# Substitutions in a nanobody against a bacterial four-helix bundle

The target is a four-helix bundle protein from candidate phyla bacteria: MESYKKLTTYILATIIFDLTIVFCRRWIDPKSRTTDQMIQAARSGKQNIAEGASVQSLESYIKLLGVTEGSQRELAADFEDFLRQRKLPIWEKDNPGVRRFRKFRAIWLKPNQPNTPNLPNSPVEAANMLLTFCQMETFLLKRQIEALKDKFVREGGFRENLFKKRLDYRHKTGTIQKAL

The starting binder is a 126-residue nanobody: QVQLQESGGGLVAAGGSLRLSCAASGNTLNVIEMGWYRQAPGKERELVASIYLSDITKYADSVKGRFTISRDNAKNTVYLAMASLKPEDTAVYYCAAKALGNVSVENVFRPGKIYWGQGTQVTVSS

In silico complex, binder last:
Amino acid sequence: MESYKKLTTYILATIIFDLTIVFCRRWIDPKSRTTDQMIQAARSGKQNIAEGASVQSLESYIKLLGVTEGSQRELAADFEDFLRQRKLPIWEKDNPGVRRFRKFRAIWLKPNQPNTPNLPNSPVEAANMLLTFCQMETFLLKRQIEALKDKFVREGGFRENLFKKRLDYRHKTGTIQKAL
Amino acid sequence: QVQLQESGGGLVAAGGSLRLSCAASGNTLNVIEMGWYRQAPGKERELVASIYLSDITKYADSVKGRFTISRDNAKNTVYLAMASLKPEDTAVYYCAAKALGNVSVENVFRPGKIYWGQGTQVTVSS
């Protein structure tokens, strides 16, 4: 299994993508541009995590994860608009449903075979669930990005590490200039 | 509420190829994953390959590089292209579909419903 497929952010992005497709099938006109835009945002978020894991540069990886976070925020806004336009409530974080959805991380985000949860049968519940999942995803992505930034500060970037390797080669070949 | 119809099984010589098909009908709007499991005599049913709505695929290690799962969304049909078949691939192959239920918010984390086909025999002779 590719290592990025074990990342909680990738697993959750995959779940959000699959649930967004079912959501659109249930409650949005399949011919509308809204359906296409929501599905594209969810797909882009997942795909950018996968692409980011294959790059050799920490800077490029951090940038791709930032694009993923932007896509998830765009999708979150789409679920908020769905609720607002239908005069349905956006649930606050202390809502029992939101608290239940936030427990998902401990129950369902297992490596190798994520168990996609059921989508609630009402549009208000389903949209608030997906909104909550998008918010969880952006939180997790922020943590992942911060960990990579800390690694970059400690270890240097790809170009800096290549420079260090070039300098080490010069030292081995007798081109070292002694400092005082 | 989801019916699965397999086809394409049969007898084939080692090194040969087969293509399994599984057509889903009924209430398919909630199907999020389809795939194949297989069960050889005296063994437990095991995952062979599956495909999600996200187009993510999973394969058993024993079939990677030889089997390819694909989907035709217009027909609600999944395919398993099996190449370089070996006698140990002999089994009954079952189509499976995982569907999201219509549940209240309290039950979203209960396991989804899995639908099974009747199975199709694949026999690989040496």

The site has a helical face and a loop. The binder's CDR1 and CDR2 meet the target's helix around Asp18 and Arg26, while CDR3 follows the target's loop through Asn118 and reaches a hydrophobic patch around its Phe101. Numbering is sequential along each chain, without an antibody scheme.

Every structure and binding change here comes from a computational model, and none is measured. Each mutant carries two substitutions in the binder and is compared with the reference, the best design so far, initially the starting sequence.

## Ile32 to Phe, Ser54 to Gly

This mutant has phenylalanine in place of Ile32, which rests on the target's Thr116, and glycine in place of Ser54, which hydrogen-bonds to target Asp18 and packs against Phe17 and Lys46. The pair leaves the binder's predicted hold far looser. No reliable pose emerges. Losing the serine hydroxyl may matter, as may the bulkier ring at 32.

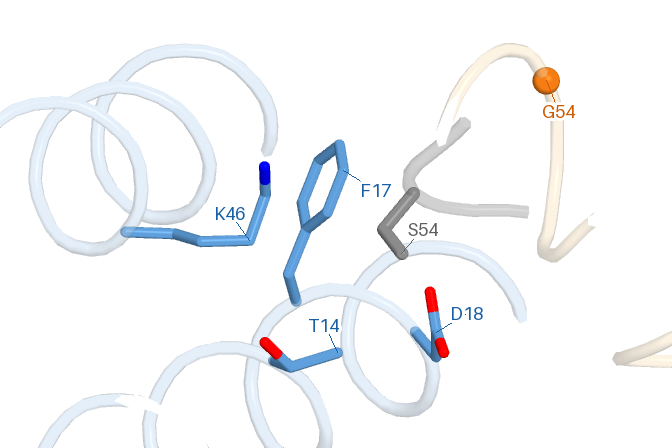
Glycine in place of Ser54, overlaid on the reference pose near target Phe17, Asp18 and Lys46, with old side chains gray, new ones orange and target residues blue. Throughout, dashed lines are the polar contacts of just the one model drawn; the text follows the consensus of the predictions, so the two can differ.

## Lys98 to Arg, Val108 to Ala

Arginine goes in place of Lys98, which grazes target Asn115 and Thr116, and alanine in place of Val108, which nestles among target Phe101, Asn118, Pro120 and Met129. The predicted result is a setback. Arg98 finds no lasting partner, and Ala108 keeps the backbone bond to target Asn118 but loses all the packing. An underfilled hydrophobic pocket is the likelier cause.

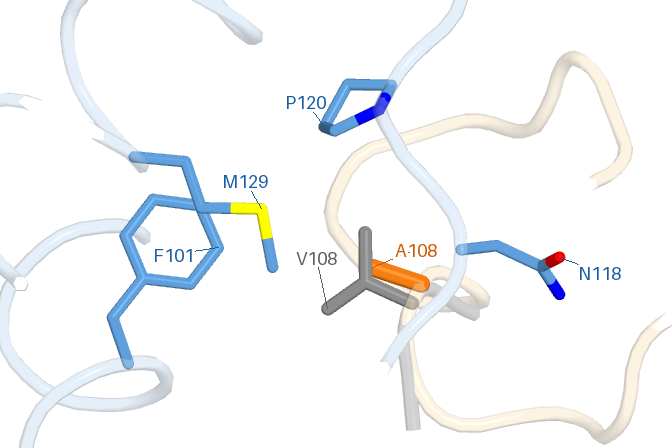
Alanine in place of Val108, with target Phe101, Asn118, Pro120 and Met129.

## Leu100 to Trp, Glu106 to Trp

Tryptophan stands in place of both Leu100, which touches target Val22 and Asn118, and Glu106, which lies against target Arg100. Swapping these in gives a weaker predicted binder. Trp100 spreads to target Leu19, Pro117 and Leu119, and Trp106 adds target Pro96, but binder Gly101 loses its backbone bond to target Asn118. The rings may gain surface while disturbing the fit of CDR3.

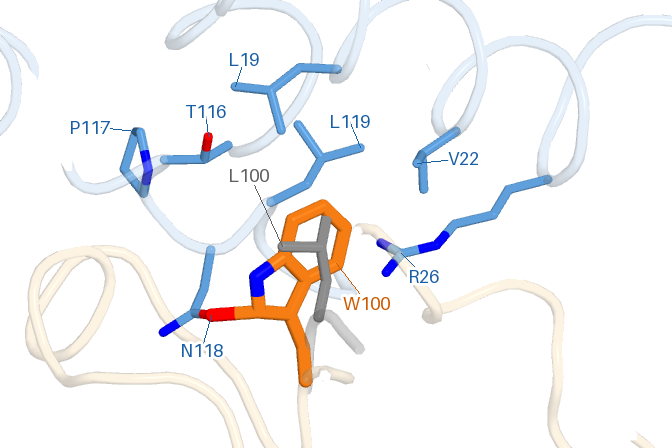
Tryptophan in place of Leu100, with target Leu19, Val22 and Asn118.

## Asn30 to Asp, Ser54 to Thr

Here aspartate is in place of Asn30, a hydrogen-bond partner of target Arg26, and threonine in place of Ser54, the partner of target Asp18. The modelled hold loosens. Asp30 forms a salt bridge with target Arg26, but Thr54 loses the Asp18 bonds and only brushes target Phe17 and Ile21. Threonine keeps a hydroxyl, so its extra methyl may simply not fit.

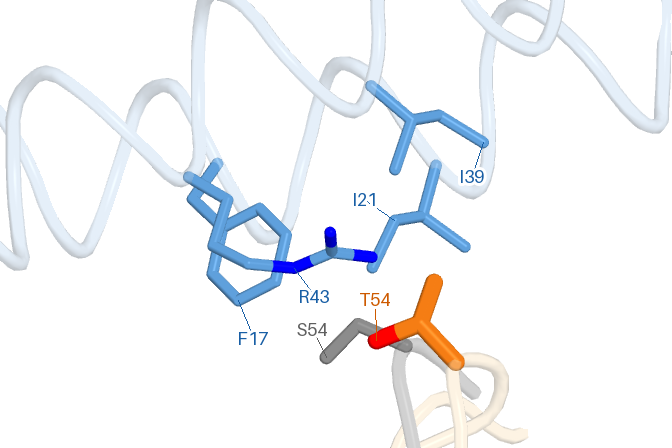
Threonine in place of Ser54 near target Phe17 and Ile21, with the reference overlaid on the mutant pose.

## Ile56 to Val, Lys98 to Arg

The mutant has valine in place of Ile56, which packs on target Tyr10 and Thr14, and arginine in place of the lightly engaged Lys98. The prediction is an improvement, and this becomes the reference. Val56 only skims its neighbors and Arg98 has no stable contact, so neither explains the gain directly. Binder Gly101 and Asn102 do gain hydrogen bonds to target Arg26, suggesting a subtle reseating. Arginine's presence here also points to Ala108 as the earlier problem.

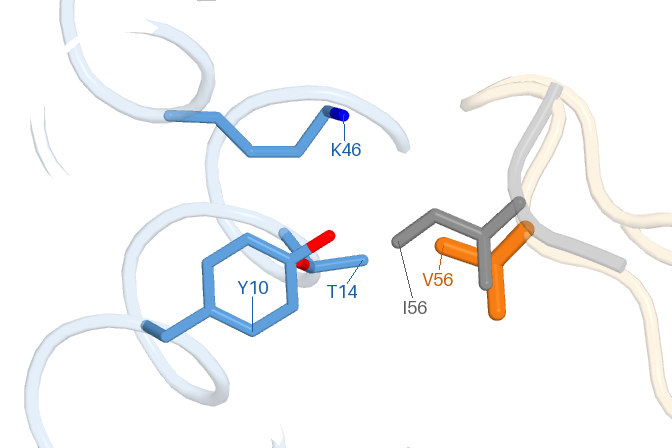
Valine in place of Ile56, with target Tyr10, Thr14 and Lys46.

## Asn102 to Gln, Arg110 to Gln

Glutamine goes in place of both Asn102, now bonded to target Arg26, and Arg110, whose backbone bonds to target Asn118. The swap leaves a binder predicted to be about equally good, and the reference stays. Gln102 gives up its bond and just reaches target Asn121, while Gln110 keeps the backbone bond. Neither original side chain appears essential.

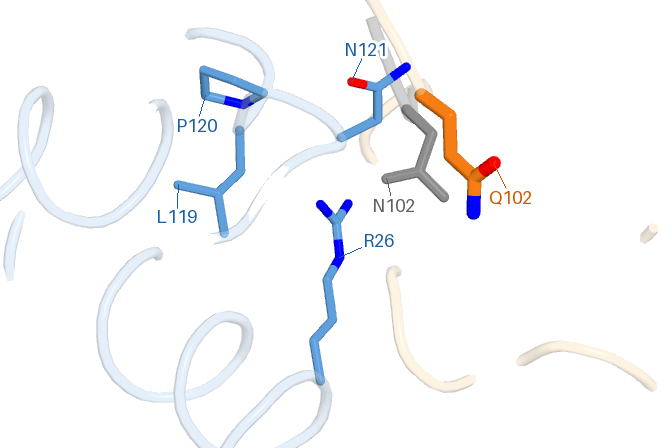
Glutamine in place of Asn102, with target Arg26 and Asn121.

## Lys58 to Glu, Phe109 to Met

This mutant puts glutamate in place of Lys58, which has no consistent contact, and methionine in place of Phe109, which sits among target Arg100, Phe101, Phe104, Trp108 and Pro117. The computed hold is far looser, with no dependable pose. A flexible methionine probably cannot replace a flat ring in this aromatic pocket, although the charge reversal could contribute.

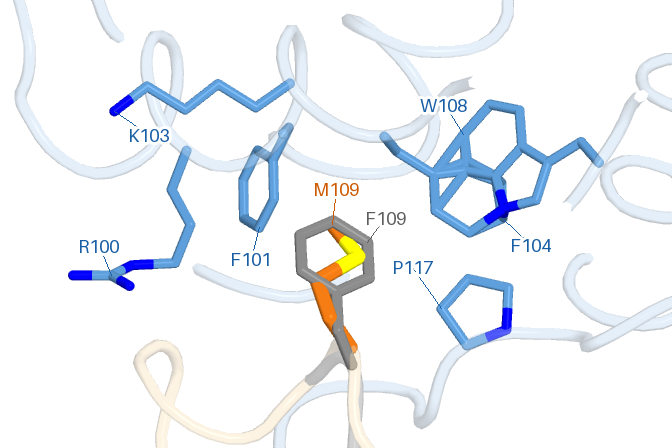
Methionine in place of Phe109, with target Phe101, Phe104, Trp108 and Pro117.

## Ser54 to Met, Val108 to His

Methionine stands in place of Ser54, beside target Asp18, and histidine in place of Val108, in the pocket lined by target Phe101 and Met129. The model predicts a large setback and settles on no pose. Either could be responsible: methionine lacks the hydroxyl, and histidine brings a larger, polar ring to a greasy site.

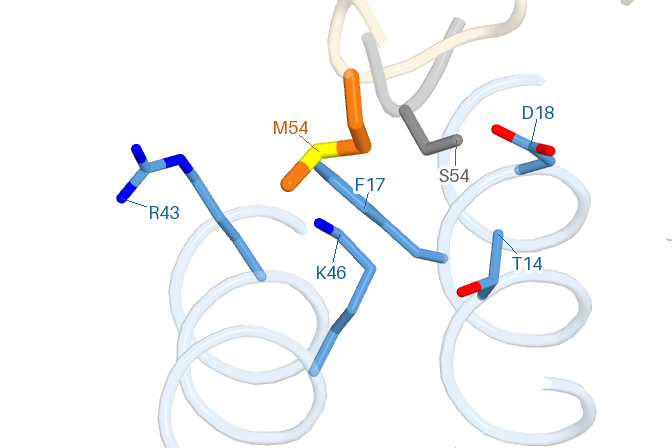
Methionine in place of Ser54, overlaid on the reference pose near target Phe17, Asp18 and Lys46.

## Asn30 to Ile, Phe109 to Ile

Isoleucine goes in place of both Asn30, bonded to target Arg26, and Phe109, in the aromatic pocket. Swapping these in makes a much weaker predicted binder, again without a trustworthy pose. Isoleucine offers neither a hydrogen-bonding side chain nor a ring, so hydrophobicity alone seems insufficient at one or both positions.

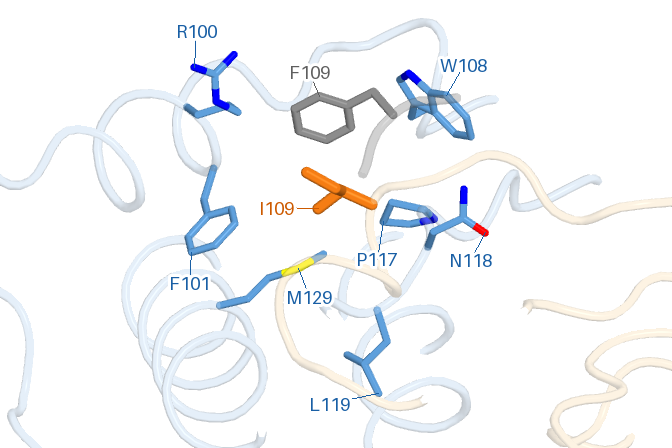
Isoleucine in place of Phe109, overlaid on the reference pose near target Phe101, Trp108 and Pro117.

## Val56 to Pro, Arg110 to Phe

The substitutions are proline in place of Val56, which skims target Tyr10 and Thr14, and phenylalanine in place of Arg110, backbone-bonded to target Asn118. They loosen the predicted hold. Pro56 stays in light contact, now also with target Lys46, and Phe110 retains the bond. The contacts do not explain the loss, though proline may constrain CDR2.

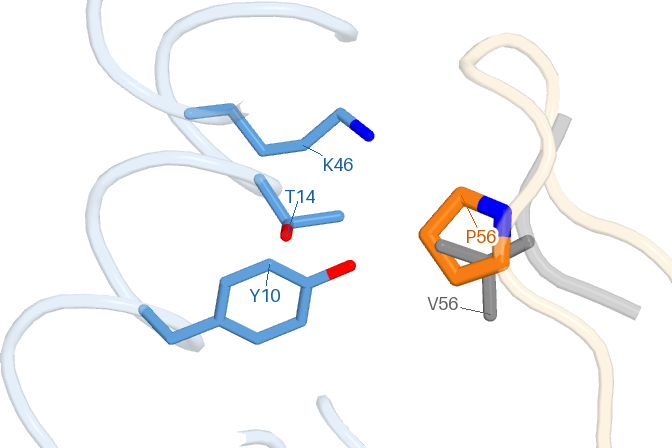
Proline in place of Val56, with target Tyr10, Thr14 and Lys46.

## Leu53 to Val, Phe109 to Val

Valine goes in place of both Leu53, which lies on target Ile21 and Arg25, and the pocket-filling Phe109. The computed outcome is a large setback. Val53 trades target Arg25 for Asp18, Val109 reaches only target Phe104 and Ile107, and binder Leu29 and Asn102 lose hydrogen bonds. Every mutant lacking Phe109 fares far worse, which implicates the ring without isolating it.

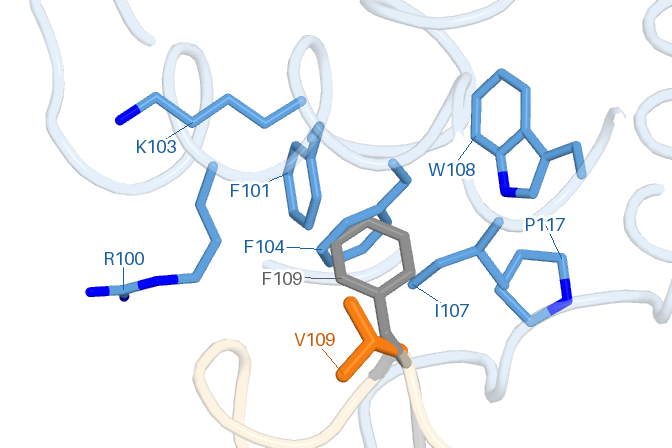
Valine in place of Phe109, with target Phe101, Phe104, Ile107 and Trp108.

## Leu29 to Arg, Gly101 to Leu

This mutant has arginine in place of Leu29, whose backbone bonds to target Arg25, and leucine in place of Gly101, whose backbone bonds to target Arg26 and Asn118. The swap yields a stronger predicted binder and a new reference. Arg29 keeps its bond but brings a like charge near target Arg26. Leu101 loses the Arg26 bond, yet both bonds to and packs against target Asn118, which gains another bond from binder Val108. A snugger fit around that asparagine is the more plausible explanation.

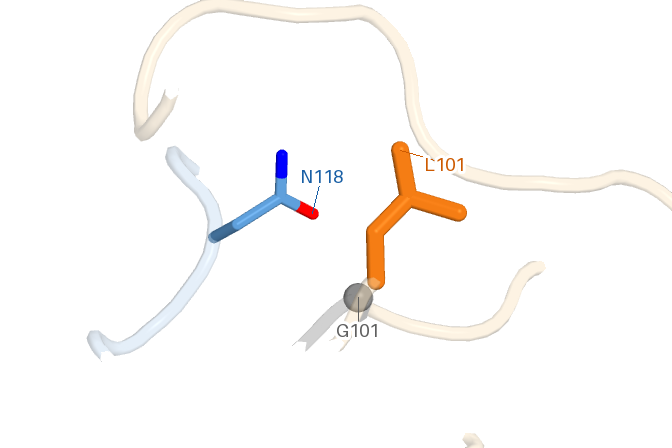
Leucine in place of Gly101, with target Asn118.

## Asn30 to Tyr, Val105 to Phe

Tyrosine stands in place of Asn30, bonded to target Arg26, and phenylalanine in place of Val105, which touches target Phe101 and Glu125. The modelled hold is looser. Tyr30 keeps the bond and adds target Val22, while Phe105 extends to target Trp91, Gly97 and Arg100. Binder Leu53 leaves target Arg25, so the added bulk may shift the binder unfavorably.

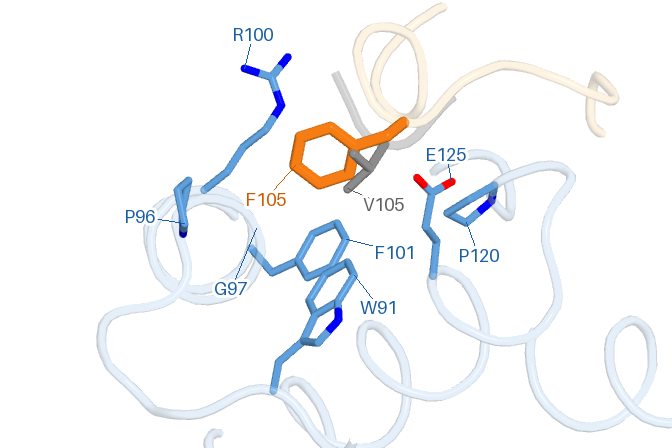
Phenylalanine in place of Val105, with target Trp91, Arg100, Phe101 and Glu125.

## Asn102 to Lys, Val103 to Ile

Lysine goes in place of Asn102, bonded to target Arg26, and isoleucine in place of Val103, which packs on target Asn118 and pairs backbones with Asn121. The prediction is a setback. Ile103 keeps both interactions, and Lys102 rests on target Asn121 without the Arg26 bond. The glutamine mutant tolerates that loss, so positive charge near the arginine or crowding at 103 seems likelier.

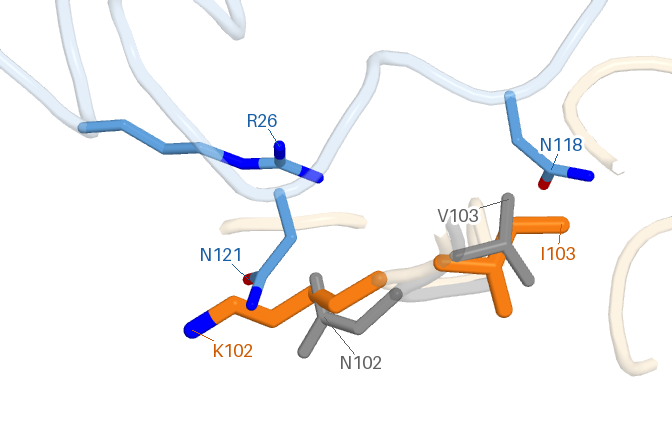
Lysine in place of Asn102 and isoleucine in place of Val103, with target Arg26, Asn118 and Asn121.

## Tyr52 to Arg, Gly112 to Asn

The mutant carries arginine in place of Tyr52, which leans on target Asp18, and asparagine in place of Gly112, which hardly reaches target Asn118. Swapping these in makes a stronger predicted binder, which becomes the reference. Arg52 forms a salt bridge with target Asp18, packs on Thr14 and bonds to Thr116. Asn112 hydrogen-bonds to target Asn115, Thr116 and Asn118, and binder Arg98 now bonds to target Pro114 and Asn115. Both substitutions supply well-matched polar groups and may share the credit.

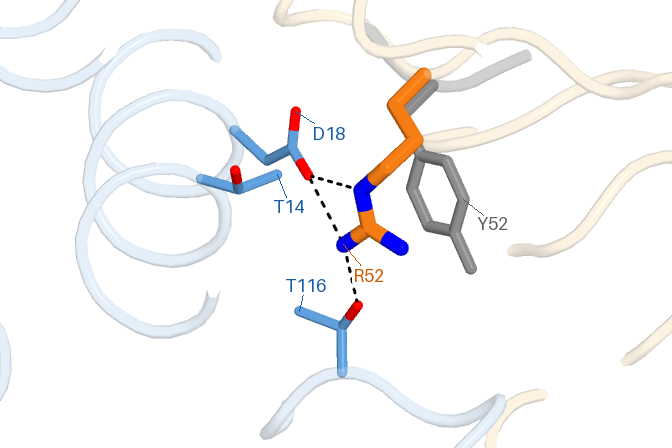
Arginine in place of Tyr52, with target Thr14, Asp18 and Thr116.

## Asn30 to Phe, Ser54 to Arg

Phenylalanine goes in place of Asn30, bonded to target Arg26, and arginine in place of Ser54, bonded to target Asp18 and Lys46. The predicted hold loosens. Phe30 merely packs on target Arg26. Arg54 lies against target Phe17, Ile21 and Ile39 without bonding to Asp18, and binder Arg52 loses packing on target Thr14 and Asp18. The long side chain probably disrupts the arrangement around that aspartate.

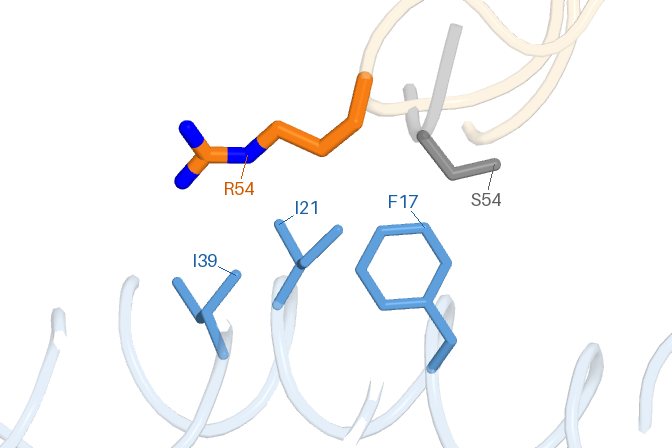
Arginine in place of Ser54 near target Phe17, Ile21 and Ile39, with the reference overlaid on the mutant pose.

## The resulting design

The best design carries Arg29, Arg52, Val56, Arg98, Leu101 and Asn112. It is predicted to bind far better than the start, with a confidently modelled interface: QVQLQESGGGLVAAGGSLRLSCAASGNTRNVIEMGWYRQAPGKERELVASIRLSDVTKYADSVKGRFTISRDNAKNTVYLAMASLKPEDTAVYYCAARALLNVSVENVFRPNKIYWGQGTQVTVSS

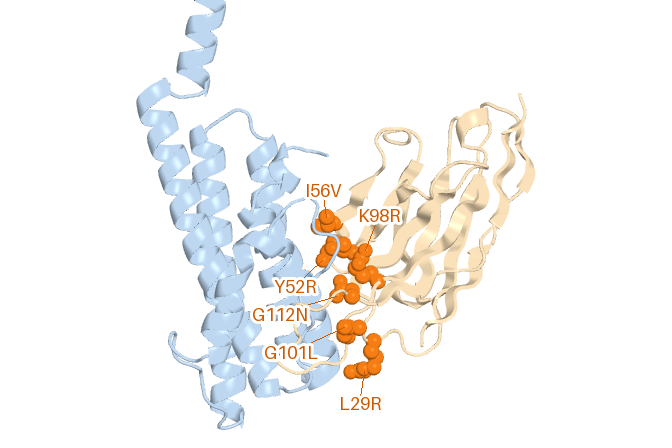
The final complex, with the target pale blue, the binder pale orange and the substituted side chains as orange spheres.

## What this target wants

Because the substitutions come in pairs, each preference is an inference. At the target's hydrophobic patch, the predictions favor an aromatic ring at binder 109, against target Phe101, Phe104 and Trp108, and a compact valine at binder 108, beside target Pro120 and Met129.

At target Asp18, they favor a small hydrogen-bonding serine at binder 54 with a positively charged arginine at 52. Along the target's loop, they favor intact backbone bonds from binder 101, 103, 108 and 110 to target Asn118 and Asn121, supported by leucine at 101 and polar side chains at 98 and 112. Asparagine at binder 30 is worth keeping opposite target Arg26, though it is only ever replaced alongside another suspect substitution.

The predictions disfavor replacing binder Ser54 or Phe109, shrinking Val108 or making it polar, and adding large aromatics at 30, 100, 105 or 106, where extra contact does not come with better computed binding.